# A nanobody at the helical face of a YCII-related protein

An arginine projects from a helix of the YCII-related domain-containing protein of Methanomicrobiales, amid tyrosines, leucines and acidic residues. In the starting model of this study, a nanobody (VHH) curled its third complementarity-determining region, CDR3, around it.

Target sequence: MNPVMRCMSQRLDFISLLRLKRPDFLTTMTPEEEVTMGEHIEYVRNLSALGNIAMSGAAVDGSVGIVIYRVDSADEARRLFYNDPAVIAGIGYPELHQFRIGHLTAS

Starting nanobody: QVQLVESGGGLVQPGGSLRLSCAASGFTVNKYLMAWFRQAPGKEREGVSWLLPRSDDSTYVDSVKDRFTISRHNANNTVYLQMNMLKPEDTAIYYCAADTPFRFLPRGGDFDYWGQGTQVTVSS

Predicted complex (target, then binder):
């Protein structure tokens, strides 16, 4: 790979955060909320299969979930984030930021 | 077929206001992710504002926050962009865009549908 061409085609990472509005959400989900979370889980799984996920996870207490999107632009990140079933359902406070992964240890 | 038709662009002085309209046909604007993009001369097209499906939740890039408001009017199947306190830097062609709902099956690439654009020029 030509070093100049490498610089011109580097993909970007964006961290999304969804801070749940209800602190006890994980233990008090309604049936509708359970369906939404299932759709969200499949959405992230399918994005991972497409190569658009660097990492995803959640705080164990359910206070916040994260998805790190790997995309070509901020607008692509917003498009994927704003189409997430969990975001659309309004169960949390959404944030999205360009992100640099400092360290990632393979498991 | 899906069509998006923008209108309301024009020439306005700095500090002025314009309201852009995006009339949609072939789908219901309430069910789609709706967005406004803009492209200034010599620059890449950039997102400006987004309106989430089935809600009034909206978001904006920092450069237009508190000056621009995106909204929808379901009865006439139209999305609006109210632009206040316009600056010369807002000069661009403005495009309406829409995404077919993904549900849980995401797709790569850009928004599915685009209008032809409407010119906004902010100049004295």
């Amino acid at each position: 790979m030509n070093p100049v061409m490498r610089c011109m085609s580097q993909r970007l990472d964006f961290i999304s955060l969804l801070r749940l509005k209800r602190p006890d959400f994980l233990t008090t989900m309604t049936p509708e909320e359970e369906v939404t979370m299932g759709e969200h889980i499949e959405y992230v799984r399918n994005l991972s299969a497409l190569g658009n996920i660097a990492m995803s996870g959640a705080a164990v207490d359910g206070s916040v979930g994260i998805v790190i999107y790997r995309v070509d632009s901020a607008d692509e990140a917003r498009r994927l984030f704003y189409n997430d079933p969990a975001v659309i359902a309004g169960i949390g406070y959404p944030e999205l930021h360009q992100f640099r992964i400092g360290h990632l240890t393979a498991s | 077929q899906v069509q998006l038709v923008e209108s309301g662009g024009g020439l306005v002085q700095p500090g002025g206001s314009l309201r852009l309209s995006c009339a949609a046909s072939g789908f219901t604007v309430n069910k789609y992710l709706m967005a406004w993009f803009r492209q200034a001369p010599g620059k890449e097209r950039e997102g400006v504002s987004w309106l989430l499906p089935r809600s009034d939740d909206s978001t904006y890039v920092d450069s237009v926050k508190d000056r621009f408001t995106i909204s929808r009017h379901n009865a006439n199947n139209t999305v609006y962009l109210q632009m206040n306190m316009l600056k010369p830097e807002d000069t661009a062609i403005y495009y309406c865009a829409a995404d077919t709902p993904f549900r849980f099956l995401p797709r790569g690439g850009d928004f599915d549908y685009w209008g032809q654009g409407t010119q906004v020029t902010v100049s004295s």

Numbering runs sequentially along each chain and follows no antibody scheme. The arginine, target R79, formed salt bridges with binder D99 and D112, lay against binder F102 and F111, and hydrogen-bonded to the binder's backbone from R107 through D110. On one flank, CDR1 and CDR2 covered target Y82, V87 and I88. On the other, the middle of CDR3 met the helix bearing target Y43 and N46.

All structures described here, and every gain, loss or lack of change, were computed rather than measured. Each step applied one or two swaps to the running best and was judged against it.

## The edges of the CDR3 contact

In step 1, F104K gave a higher predicted affinity and was carried forward. The phenylalanine had rested against target E39 and E42, with a backbone hydrogen bond to target N46, whereas the lysine only brushed N46. A positive side chain may suit this acidic neighborhood better than an aromatic ring, although the model showed no salt bridge to account for the gain.

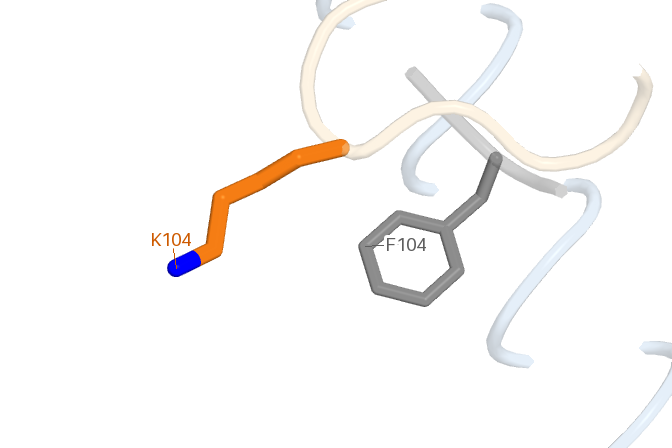
F104K, with the old side chain gray and the new one orange; target residues, blue in the close-ups, are too distant to be drawn here. Throughout, dashed lines are the polar contacts of just the one model drawn; the description keeps to bonds found in a majority of the models.

Step 2, D112E, was disfavored by the calculation, and aspartate stayed. In the running best, this residue near the end of CDR3 made only marginal contact with target R79, and glutamate kept no consistent contact at all. Since the charge was unchanged, the longer side chain probably placed it less well.

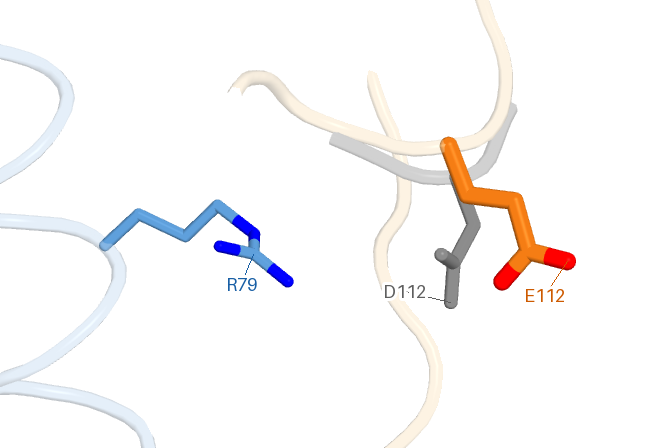
D112E beside target R79.

## Around target Y82 and R79

With L52E in step 3, predicted affinity was much lower. This CDR2 leucine had lain against target Y82 and V87, and the variant could not be placed reliably on the target. Burying a carboxylate against such a nonpolar surface would probably cost hydration with little in return.

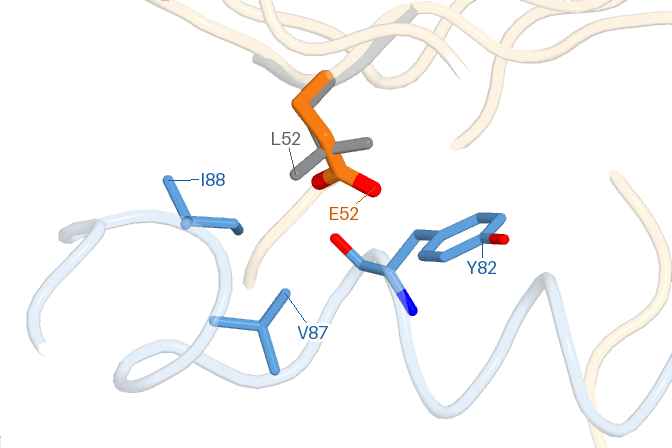
L52E with target Y82, V87 and I88.

G109D, step 4, was expected to reduce affinity greatly. The backbone of this CDR3 glycine had hydrogen-bonded to target R79, and no dependable binding geometry emerged with aspartate. An acid beside an arginine might seem attractive, but glycine fits tight spaces and backbone conformations that other residues tolerate poorly, and the loop may have relied on that.

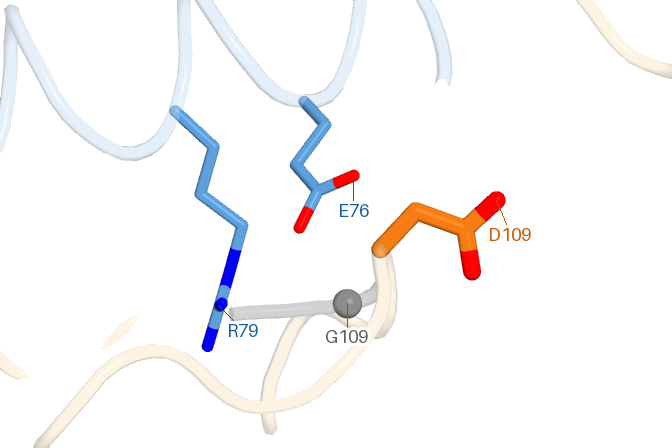
G109D with target E76 and R79.

The calculation strongly disfavored L33Y in step 5. The CDR1 leucine had leaned on target Y82, while the tyrosine variant gave only an uncertain complex. A longer, rigid ring may not have fitted the space that leucine occupied.

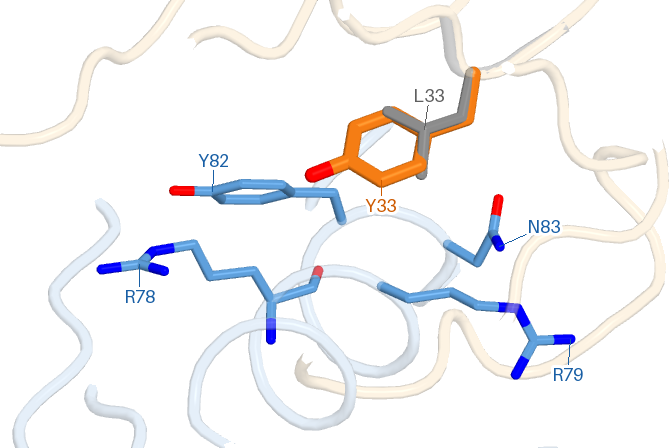
L33Y among target R78, R79, Y82 and N83.

Step 6, D99Y, lowered predicted affinity sharply. Near the beginning of CDR3, the aspartate had supplied a salt bridge to target R79 and a hydrogen bond to target N83. The variant's position on the target was unresolved, but the loss of a compact, charged partner for those residues is a plausible cause.

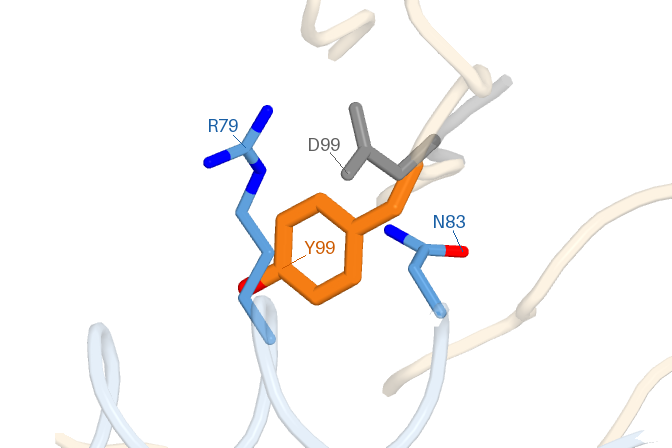
D99Y with target R79 and N83.

In step 7, G109N was strongly disfavored. Asparagine only grazed target R79, without the glycine's backbone hydrogen bond. Elsewhere in the loop, binder L105 gained contact with target N46, binder P106 exchanged target N46 for L80, and binder R107 no longer lay near the like charge of R79. Because asparagine is neutral, charge alone could not explain the results at position 109, which pointed instead to crowding or backbone shape.

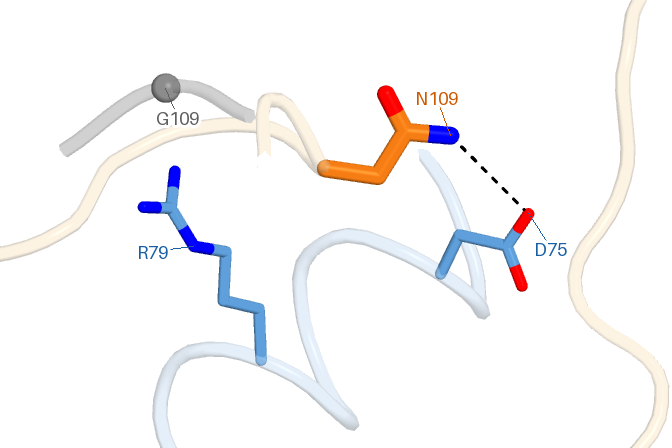
G109N with target D75 and R79.

Predicted affinity was far lower for D99W+D110Q in step 8. No trustworthy arrangement replaced the one in which binder D99 had engaged target R79 and N83 and the backbone of binder D110 had bonded to R79. The swaps removed negative charge around the arginine and added bulk. Their shares cannot be separated, although the result agreed with that of D99Y.

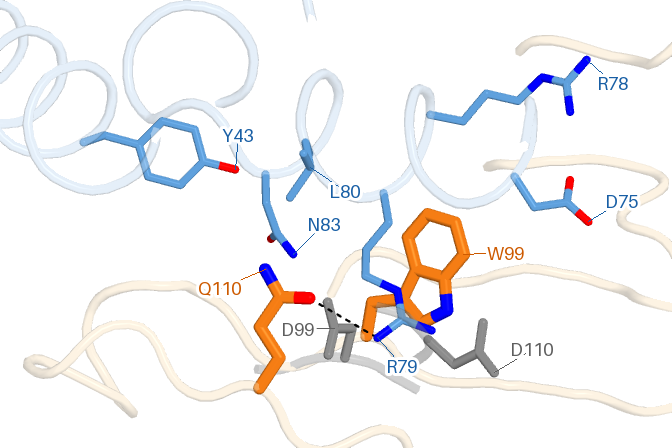
D99W+D110Q with target Y43, D75, R78, R79, L80 and N83.

## The nonpolar rims

P53W, in step 9, was expected to reduce affinity substantially. The CDR2 proline had sat against target I88, and the tryptophan variant found no well-defined placement. Proline is compact and restrains the backbone, so a large aromatic residue could have either crowded the contact or altered the loop.

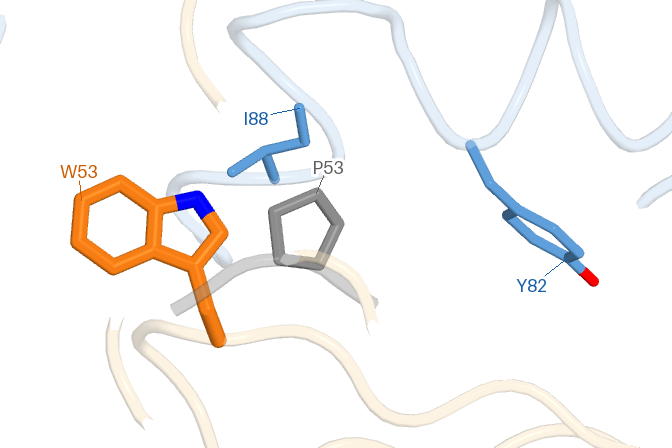
P53W with target Y82 and I88.

Step 10, G108M, was favored by the calculation and joined K104 in the running best. The glycine had offered a backbone hydrogen bond to target R79, whereas methionine reached target L50, N52 and L80. Its flexible, nonpolar side chain probably covered a partly hydrophobic surface that glycine had left open. Adjacent glycines in one loop thus responded very differently to gaining a side chain.

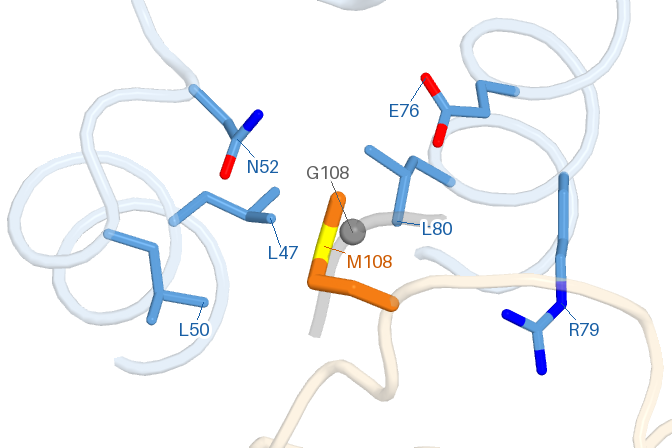
G108M among target L47, L50, N52, E76, R79 and L80.

## CDR3 between the helices

In step 11, G109E+F111E made predicted affinity much lower. Both binder positions had served target R79, the glycine through its backbone and the phenylalanine by lying against it, and the variant's binding mode was uncertain. Extra negative charge apparently could not substitute for that fit, though neither swap was tested alone.

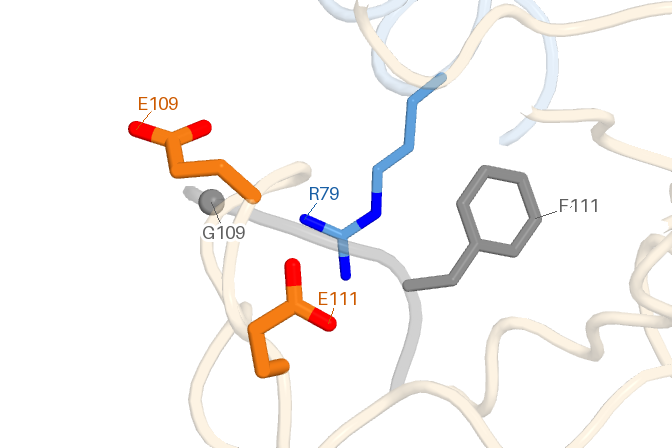
G109E+F111E around target R79.

The calculation strongly disfavored step 12, F102G. The ring had nestled among target Y43, R79 and N83, bridging the helices, and without it no reliable complex was obtained. Glycine would be expected both to leave a cavity and to loosen CDR3.

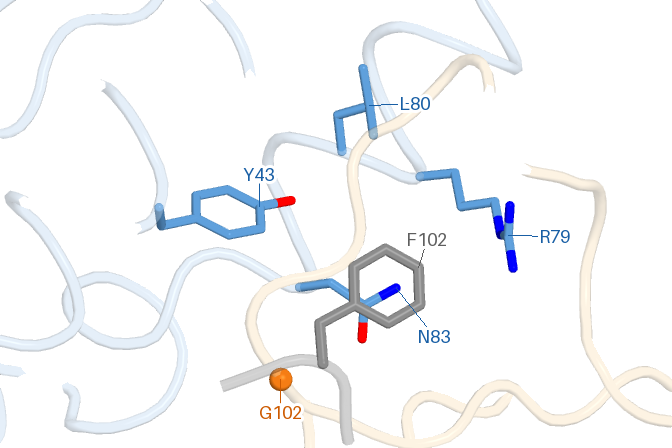
F102G with target Y43, R79, L80 and N83.

K104W+P106M was expected to reduce affinity greatly in step 13. In the model of the running best, binder K104 now lay against target E39 and E42 with a backbone hydrogen bond to N46, and binder P106 covered target Y43, N46 and L47. The variant could not be positioned with any certainty. Loss of the positive charge, loss of the proline's rigidity or added bulk could each have contributed.

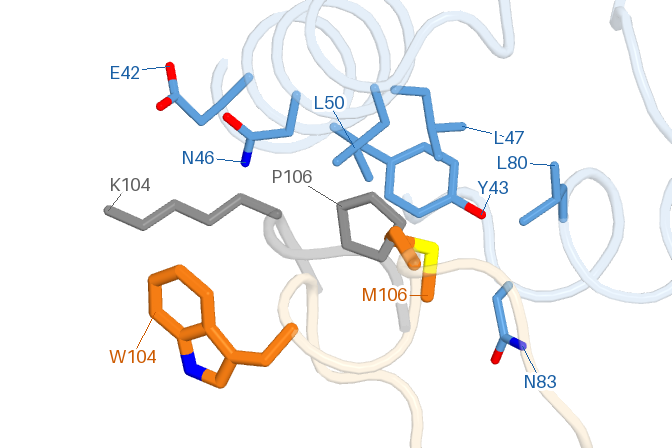
K104W+P106M with nearby target residues, including E42, Y43, N46 and L47.

## The aromatic contacts and their neighbors

For T59Y+D110E, step 14, predicted affinity was higher, and both swaps were carried forward. In CDR2, threonine had touched and hydrogen-bonded to target Y82. Tyrosine gave up that bond but spread across target Y82 and P94. In CDR3, glutamate kept the backbone hydrogen bond to target R79. The broader aromatic contact is a plausible source of the gain, but the paired change does not establish which swap mattered.

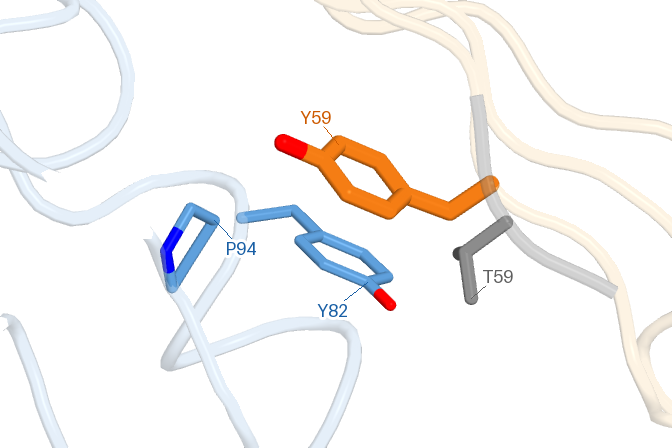
T59Y with target Y82 and P94.

Step 15, F102V+E110R, was disfavored. Valine still met target Y43 and N83 but no longer reached R79, against which binder D99 now also rested. The new arginine preserved the backbone bond at position 110 while reversing the charge near target R79. Either the smaller side chain or the reversal could explain the decline.

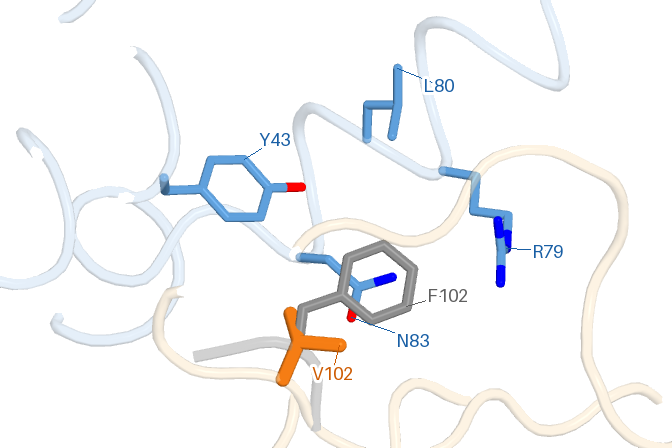
F102V with target Y43, R79, L80 and N83.

L105M left predicted affinity essentially unchanged in step 17's predecessor, step 16, and was not kept. The CDR3 leucine had skimmed target Y43 and N46, and methionine made fuller contact with N46. Closer approach to this polar residue apparently brought little net benefit.

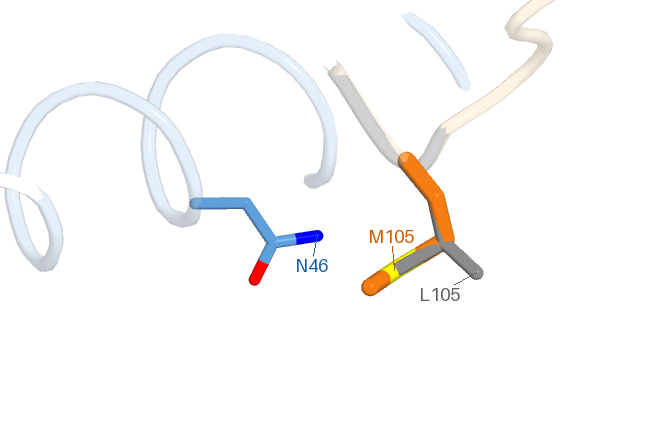
L105M beside target N46.

## The backbone cradle and its flanks

In step 17, D99L+M108G was strongly disfavored. Leucine could not reproduce the aspartate's salt bridge to target R79 or its hydrogen bond to N83. Glycine removed a side chain that, in the running best, touched target N52, E76 and L80. The complex was poorly defined, and steps 6 and 10 suggest that both changes may have been costly.

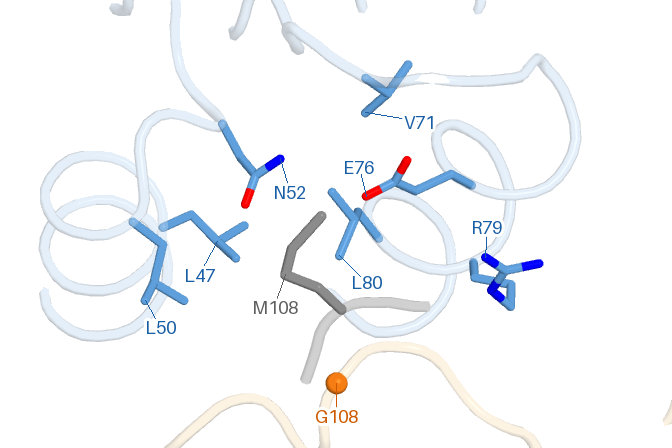
M108G with surrounding target residues, including N52, E76, R79 and L80.

Predicted affinity was far lower with G109V in step 18. The glycine's backbone had by then been hydrogen-bonding to both target E76 and R79, and valine kept only glancing contact with them. Binder K104 also lost its contacts with target E39 and E42, as did binder P106 with target Y43. Acidic, neutral polar and nonpolar replacements had all fared badly, suggesting that a side chain here disturbed the fit of the wider loop.

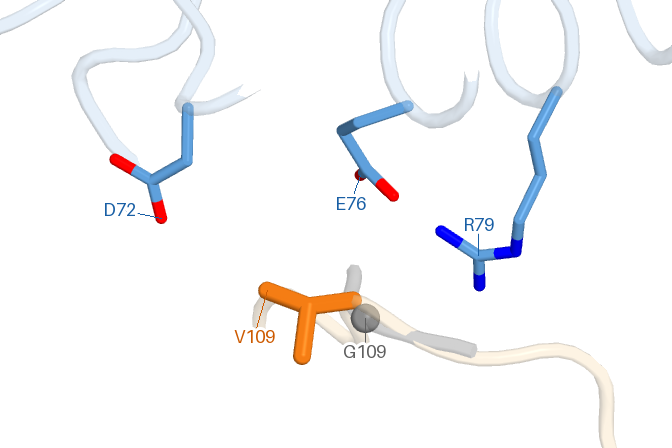
G109V with target D72, E76 and R79.

Step 19, P53Y+K104I, was expected to reduce affinity greatly. Tyrosine still met target I88, while binder L52 gained contact with I88 and binder R54 with target I88 and A89. Isoleucine left the target's glutamates for Y43, N46 and L47, and its backbone bonded to R79. Meanwhile binder F102 lost target R79 and N83, and binder P106 lost target Y43. The new contacts apparently did not repay the disruption at the center, although neither swap can be singled out.

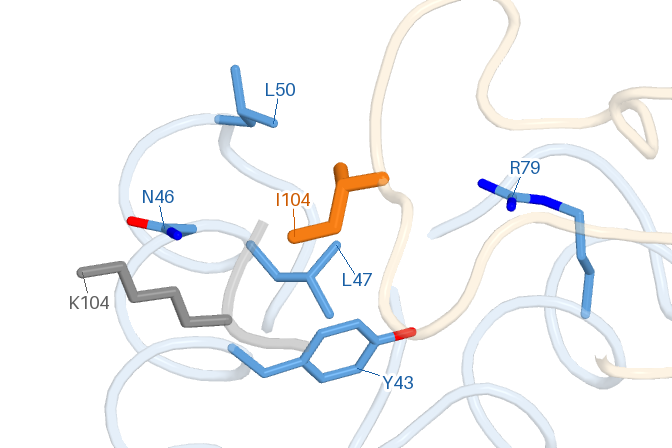
K104I with target Y43, N46, L47, L50 and R79.

## The interface as a whole

The best design was that of step 14, carrying T59Y+F104K+G108M+D110E. Its predicted affinity was much higher than that of the starting nanobody, and its interface was modelled with confidence.

Final nanobody: QVQLVESGGGLVQPGGSLRLSCAASGFTVNKYLMAWFRQAPGKEREGVSWLLPRSDDSYYVDSVKDRFTISRHNANNTVYLQMNMLKPEDTAIYYCAADTPFRKLPRMGEFDYWGQGTQVTVSS

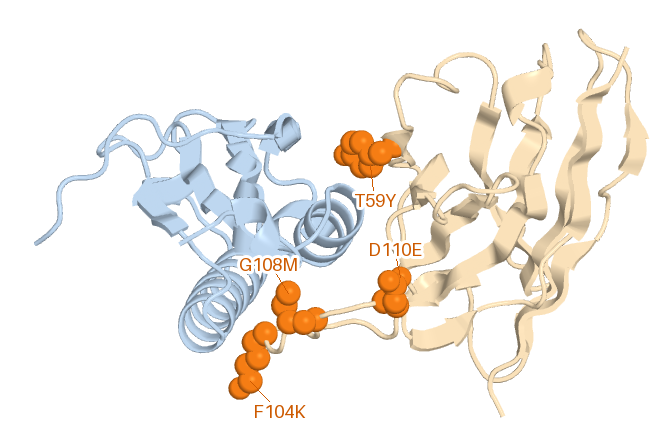
The whole final complex, with the target pale blue, the binder pale orange and the side chains that differ from the start as orange spheres.

The predictions favor a binder that encloses target R79 with both charge and shape: aspartate at 99 to engage R79 and N83, phenylalanine at 102 to bridge to target Y43, and glycine at 109 within a stretch of hydrogen-bonding backbone. Aspartate is preferred to glutamate at 112. Binder P106 and F111 belong to the same modelled core, although neither was changed alone, and the framework contacts of binder F37 and G47 with target D75 went untested.

Around target Y82, V87 and I88, the calculations favor nonpolar side chains of modest size, namely leucine at 33 and 52 and proline at 53. The predicted gains lay at the margins, with lysine at 104 near the target's glutamates, methionine at 108 reaching toward target L80, and tyrosine at 59 together with glutamate at 110.

The predictions argue against adding a side chain at 109, removing the acid at 99 or the ring at 102, placing a large aromatic residue at 33 or 53, or burying an acid at 52. They also give no support for simply adding acids near target R79, or for gaining peripheral contacts at the expense of the loop's fit around it.